# Editing a nanobody against YlmC

The target is the PRC-barrel sporulation protein YlmC, from the Terrabacteria group.

Target sequence: MTQERSTPLVRLADTHLTLASDLDDIRGRDVVDRNGDEVGEVEDLVIDPGERRVRMLEVGSGGFLGIGEKKQLIPVDAVTGVNDVVHIETAREHVASGPEYDPDIVQEPEYAASVYDHYGYPPFWSPGYIYPGFPFYGAGPR

Starting nanobody, numbered sequentially along the chain: QVQLVESGGGLVQVGGSLRLSCVVSGSIDSIRKTGWYRQAPGKRREMVADIFYNGYTLYAGSVKGRFTISRDNAKKTSYLQMNNVKPEDTGVYYCRLIDFDEYWGQGTQVTVSS

Structure prediction before any mutation:
């Protein structure tokens, strides 16, 4: 009845696609939480090739989150600003408890849904979804 | 210091109805999502229903068409209306809230009897 389909997500690094602007490529930047505490580093972007949108950040923590090296997907909906670092509204402890990321399962619809569930955002395929205008260009400390 | 308190659980006959409530107390600025989960003895806790800040709702397939999640923002309360209950609906029902972090209630028991 109300069947909802997830568009397959892919890692940008696994495609031949390029970003429209160098300013859109935030890979390599640190991610800090709502209190300024370090979360990890953007290692890749997870995109929706059908709508040509970045949907999630692949963030590696290097073990900061209480277990060995761990990768997480963070919906771009959580980003509040981008300058020399990426600012998210989510608390670091909540990021750490999120679904463990495996690049081999990123295309599975249930996995993407579990990430949105964890962070509390409507999935991008839901009715009335409004893209947050990623990436945000904050004033930054400059 | 956010607390979730569930109420409305109890004994209900197969085919009957029950309404659960989850009241949020404490200081909270923004509720991104409120949900209901349940756990039957010997089983994993499972999602039952979610309602997001924009009004979008999701339901587990096993309850779709029978259960309805709703909220009253003025009372900081979410509701789970359970209709046409079945024996497999028996379990402890937990309220879950997501803002910038995650909070759980203590749970309320629902027992469906024949």

Every structure and binding effect here is a prediction; nothing has been measured.

## Mutant 1: S30R/F100G

We begin with binder Ser30, in CDR1, which has no steady contact, and Phe100, in CDR3, which packs against target Arg34 and Glu89 and makes a backbone hydrogen bond with Ala91.

The mutant ranks better, so we keep both edits. Arg30 only grazes target Arg142. Gly100 preserves the backbone bond, and binder Asp99 gains one to target Arg34. Removing the ring may let CDR3 settle closer.

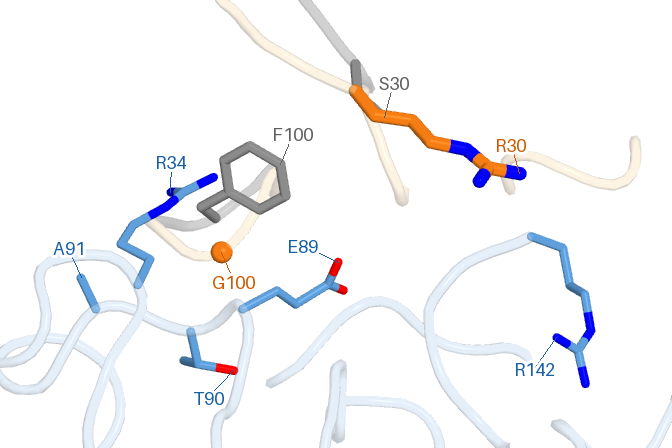
S30R/F100G near target Arg34, Glu89, Ala91 and Arg142, with old side chains gray, new ones orange and target residues blue. Each close-up shows one of several predicted models, with close polar atoms joined by dashes; a bond that most other predictions lack is treated as absent in the text.

## Mutant 2: F52I/D99Q

In CDR2, Phe52 lies against the target's Gly120–Pro122 loop. Binder Asp99 holds target Arg34 through its backbone bond and a salt bridge.

This pair is predicted to destabilize the complex severely. No reliable pose emerges, so we can only suspect that the flat ring, the charge or both are missed.

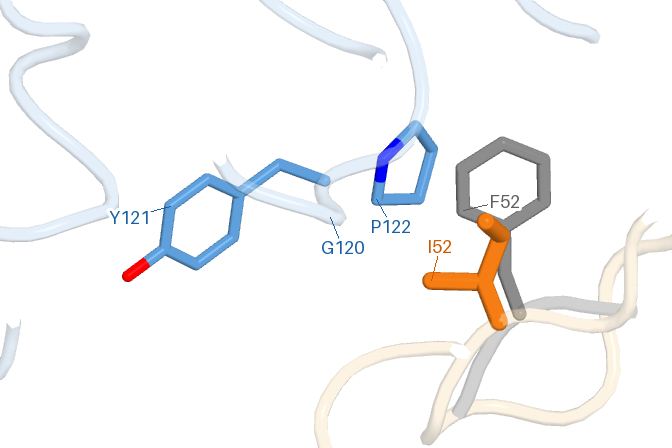
F52I beside target Gly120, Tyr121 and Pro122.

## Mutant 3: R30K/D99W

Now we change Arg30, which brushes target Arg142, along with Asp99, the partner of target Arg34.

The mutant comes out far behind in the prediction. Lys30 finds no lasting contact. Trp99 keeps the backbone bond and packs against Arg34, but bulk may be a poor substitute for the short acidic side chain.

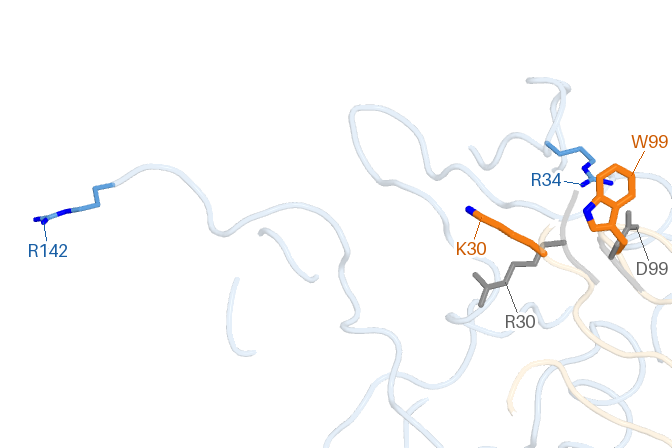
R30K/D99W with target Arg34 and Arg142.

## Mutant 4: R32E/R96L

Binder Arg32, in CDR1, pairs with target Glu89 and rests on Gly120 and Tyr121. Arg96, in CDR3, pairs with target Asp117.

The result is far inferior by the score, and the model cannot place the binder with confidence. Plausibly, Glu32 repels Glu89, while Leu96 cannot balance Asp117's charge.

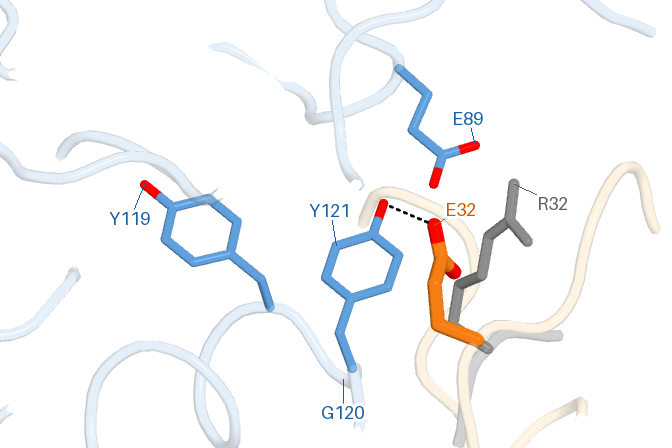
R32E near target Glu89 and Tyr119–Tyr121.

## Mutant 5: K33Q/G100F

Lys33, in CDR1, makes a salt bridge and a hydrogen bond to the backbone at target Asp117, on a helix, and touches Gly120. Binder Gly100 bonds to target Ala91.

This mutant ranks much worse. Gln33 still hydrogen-bonds to Asp117 but has no charge to offer. Phe100 reaches target Glu89 and Arg34, yet the backbone bonds from binder 100 to Ala91 and 99 to Arg34 disappear. Either edit could be costly.

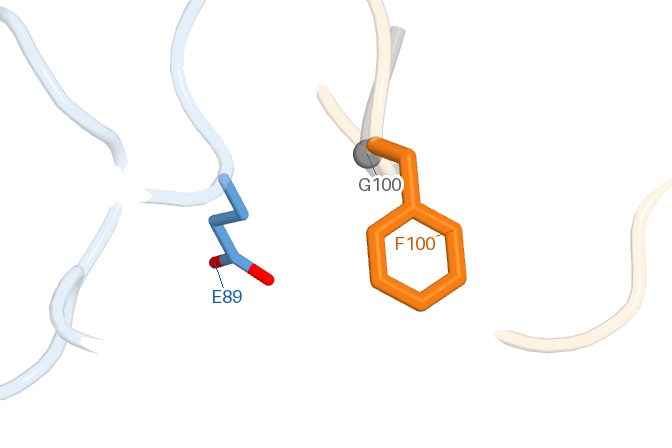
G100F near target Glu89, with the old binder overlaid on the new pose.

## Mutant 6: K33Q/I98V

We edit Lys33, the partner of target Asp117, again, this time with CDR3's Ile98, which packs against target Tyr119 and Gly120.

The prediction puts the mutant far behind. Val98 keeps both contacts, whereas Gln33 retains only Gly120. The lost lysine, common to this mutant and the previous one, is the likelier cause.

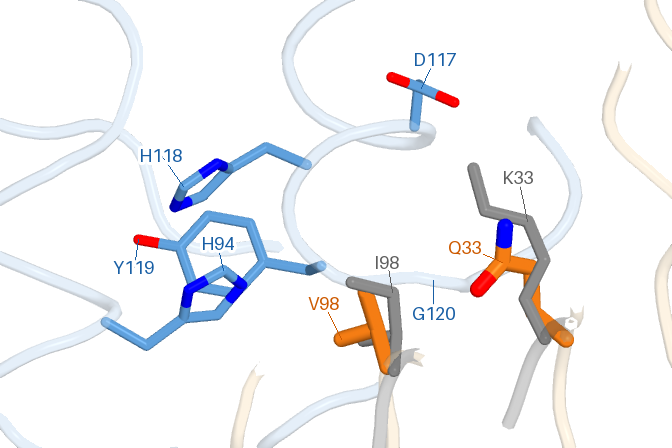
K33Q/I98V with target His94 and Asp117–Gly120.

## Mutant 7: I28V/D29Y

In CDR1, Ile28 has no regular partner, and Asp29 forms a salt bridge with target Arg34.

These edits are predicted to stabilize the complex, giving us a new best design so far. Val28 remains out of contact, while Tyr29 packs against target Glu89. A neutral ring may suit this spot between opposite charges, though neither edit is tested alone.

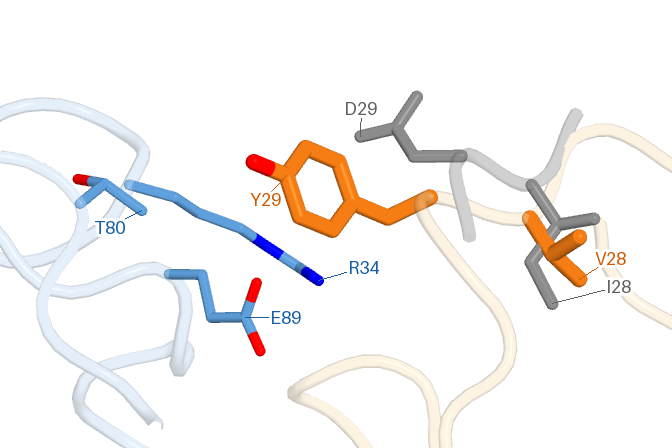
I28V/D29Y near target Arg34, Thr80 and Glu89.

## Mutant 8: N54L/L58E

Moving to CDR2, Asn54 skims target Pro122, Pro127 and Gly128, and Leu58 makes no steady contact.

By the score, the mutant is markedly inferior. Leu54 reaches target Ile130, Glu58 grazes Pro123, and binder Tyr53 leaves Pro122. These small shifts do not readily explain so large a drop.

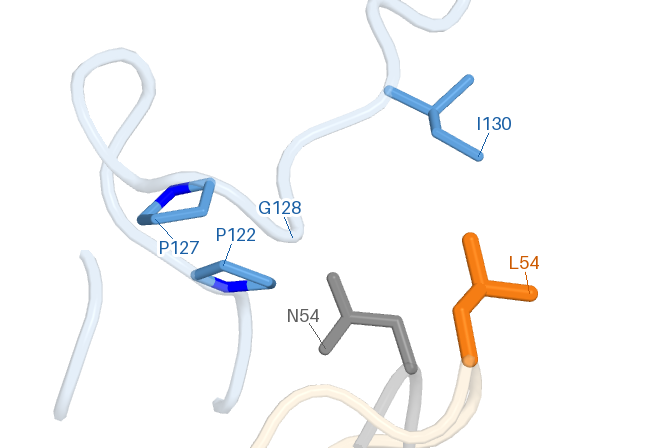
N54L with target Pro122, Pro127, Gly128 and Ile130.

## Mutant 9: Y29N/G100R

Binder Tyr29 rests on target Glu89, and Gly100 bonds to the backbone of target Ala91.

The pair ranks far worse and yields no trustworthy pose. Asparagine offers less packing surface, and arginine may crowd a position that seems to prefer no side chain.

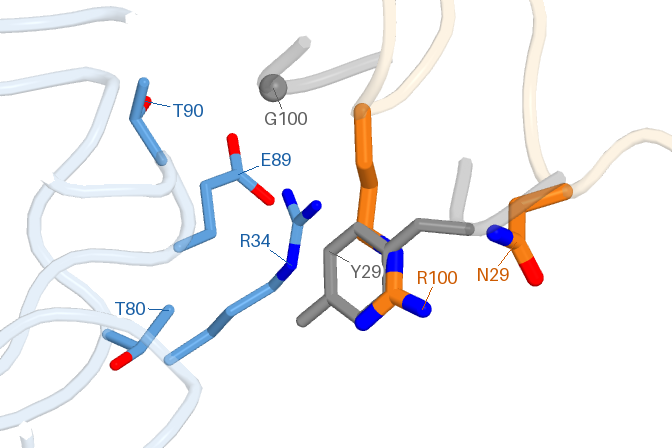
Y29N/G100R near target Arg34, Thr80, Glu89 and Thr90.

## Mutant 10: N54D/Y56F

Asn54 lightly touches the target's proline-rich loop, where its CDR2 neighbor Tyr56 packs against Ser126 and Pro127.

Together the edits are predicted to destabilize the complex strongly. Asp54 loses contact, while Phe56 keeps both partners and adds target Pro122. The new charge or the missing hydroxyl may matter, but the contacts do not settle it.

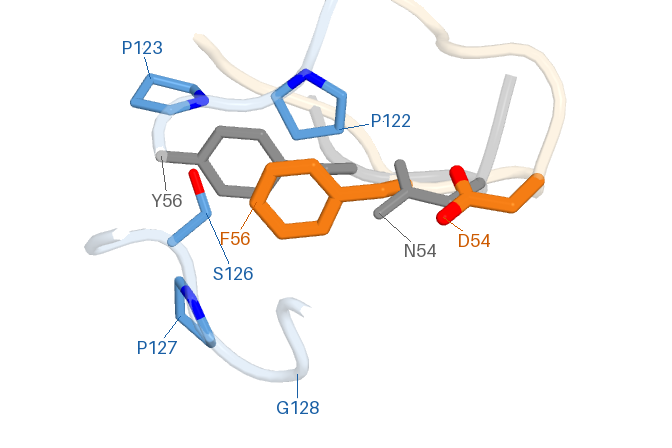
N54D/Y56F along target Pro122, Pro123 and Ser126–Gly128.

## Mutant 11: Y29R/D101Y

We return to Tyr29, against target Glu89, and add CDR3's Asp101, against target Ala91.

This mutant falls far behind in the prediction. Tyr101 keeps Ala91, packs against target Arg34 and hydrogen-bonds to Asn35. But Arg29 also sits against Arg34, and repulsion between the two positive charges may outweigh those gains.

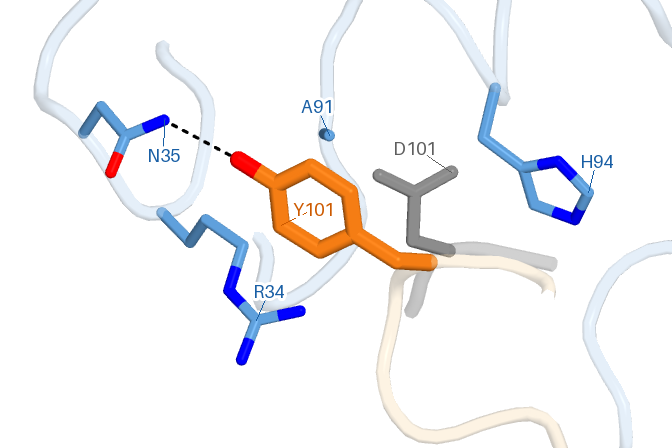
D101Y with target Arg34, Asn35, Ala91 and His94.

## Mutant 12: R32L/Y53E

Binder Arg32 bridges to target Glu89 and lies on Gly120 and Tyr121. Tyr53, in CDR2, packs against target Pro122.

The mutant is superior by the score and becomes the best design so far. Leu32 packs against all three of arginine's partners, and Glu53 has no steady contact. Position 32 apparently can do without its charge, perhaps because binder Arg30 now pairs with Glu89. We cannot divide the credit between the edits.

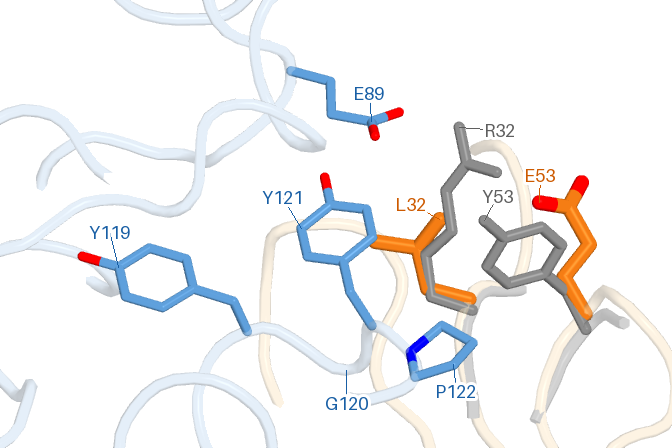
R32L/Y53E with target Glu89 and Tyr119–Pro122.

## Mutant 13: Y56R/D99E

Tyr56 lies on target Ser126 and Pro127. Asp99, in this design, holds target Arg34 by its backbone bond alone.

The mutant ranks much worse. Arg56 scarcely reaches the loop, which probably suits a ring better. Glu99 adds a salt bridge to Arg34, but binder Tyr29, which has come to rest on that arginine, loses it.

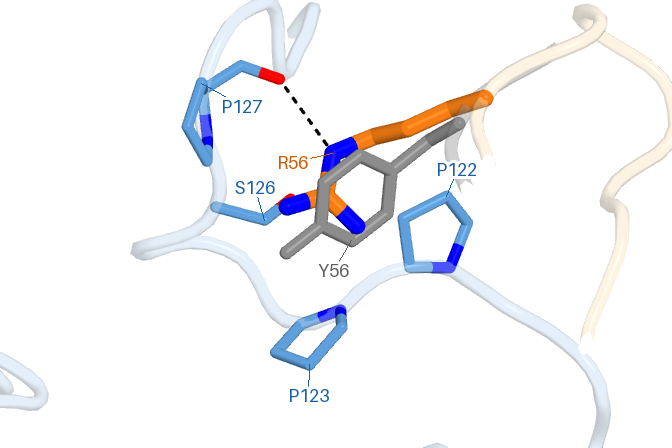
Y56R beside target Pro122, Pro123, Ser126 and Pro127.

## Mutant 14: L32F/I98L

Binder Leu32 packs against target Glu89, Gly120 and Tyr121, and Ile98 also touches Gly120.

Here the prediction is a large destabilization of the complex. Both new residues keep the same partners, and binder Tyr29 even gains a hydrogen bond to Glu89. The contacts offer no explanation, though the fit around Gly120 may be sensitive to shape.

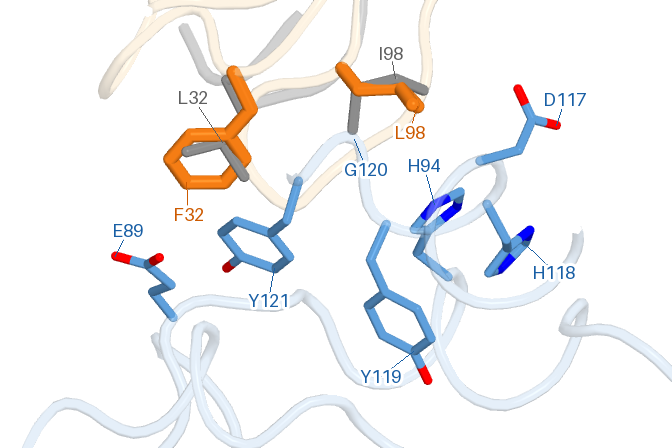
L32F/I98L with target Glu89, His94 and Asp117–Tyr121.

## Mutant 15: L58D/D99E

Binder Leu58 has no steady partner, and Asp99 makes its backbone bond to target Arg34.

The pair proves far inferior by the score. Asp58 stays out of contact. Again Glu99 gains a salt bridge while binder Tyr29 leaves Arg34, suggesting that the longer acid disturbs the packing. An acid at 58 also accompanied an earlier drop, so it remains a suspect.

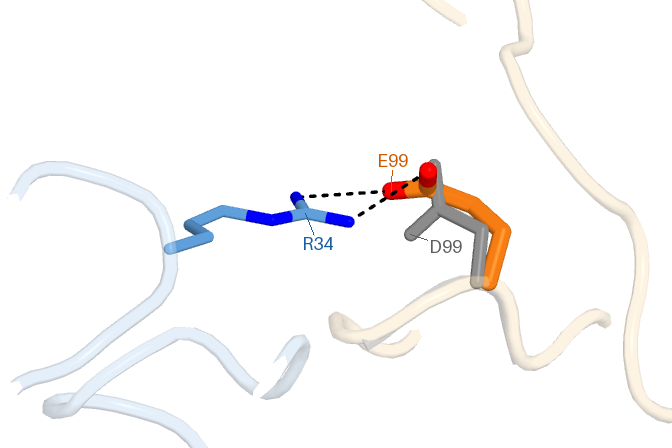
D99E beside target Arg34.

## Mutant 16: D50S/Y59R

In CDR2, Asp50 sits near the like-charged target Asp117, while Tyr59 has no steady contact.

The mutant comes out behind in the prediction. Ser50 just brushes Asp117, and Arg59 finds no partner. Removing the apparent repulsion does not pay off in this pairing, and the contacts do not show why.

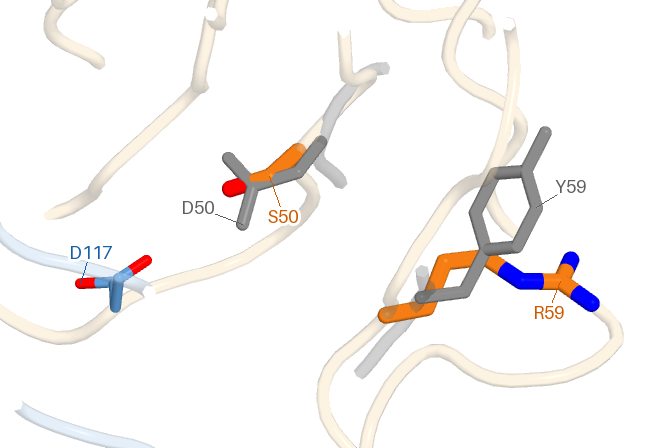
D50S/Y59R with target Asp117.

## What this target wants

The best design overall is mutant 12, carrying I28V/D29Y/S30R/R32L/Y53E/F100G. It ranks far better than the start, with a confidently predicted interface.

Its sequence: QVQLVESGGGLVQVGGSLRLSCVVSGSVYRILKTGWYRQAPGKRREMVADIFENGYTLYAGSVKGRFTISRDNAKKTSYLQMNNVKPEDTGVYYCRLIDGDEYWGQGTQVTVSS

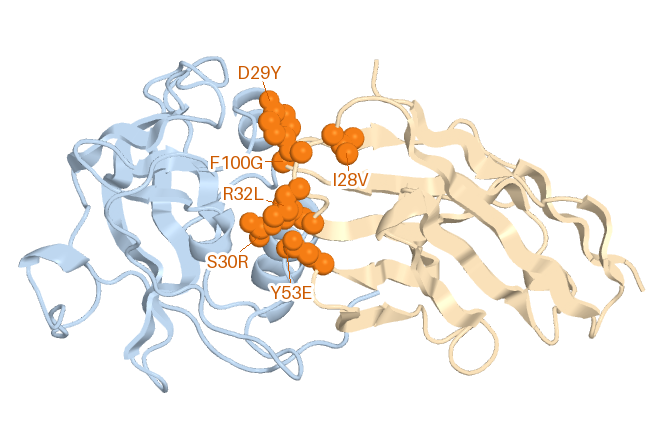
The final complex, target pale blue and binder pale orange, with side chains that differ from the start as orange spheres.

The predictions favor positive charge facing the target's acids: binder Lys33 and Arg96 at Asp117, and Arg30 at Glu89. Along the target loop from Gly120 to Pro127, they favor close packing, with aliphatic Leu32 and Ile98 and aromatic Phe52 and Tyr56 on the binder.

Around target Arg34 and Ala91, they favor a ring at binder position 29, a short acid at 99 and glycine at 100, the latter two bonding through their backbones. Binder Glu102 adds packing against target His94.

Because the edits came in pairs, the cautions are tentative. The predictions disfavor losing the charge at binder 33, placing arginine at 29 near target Arg34 or an acid at 32 near Glu89, enlarging 99 or 100, and putting an acid at 58. Even conservative swaps at 32, 56 and 98 appear in mutants that rank much worse, and extra contacts alone do not reliably improve the prediction.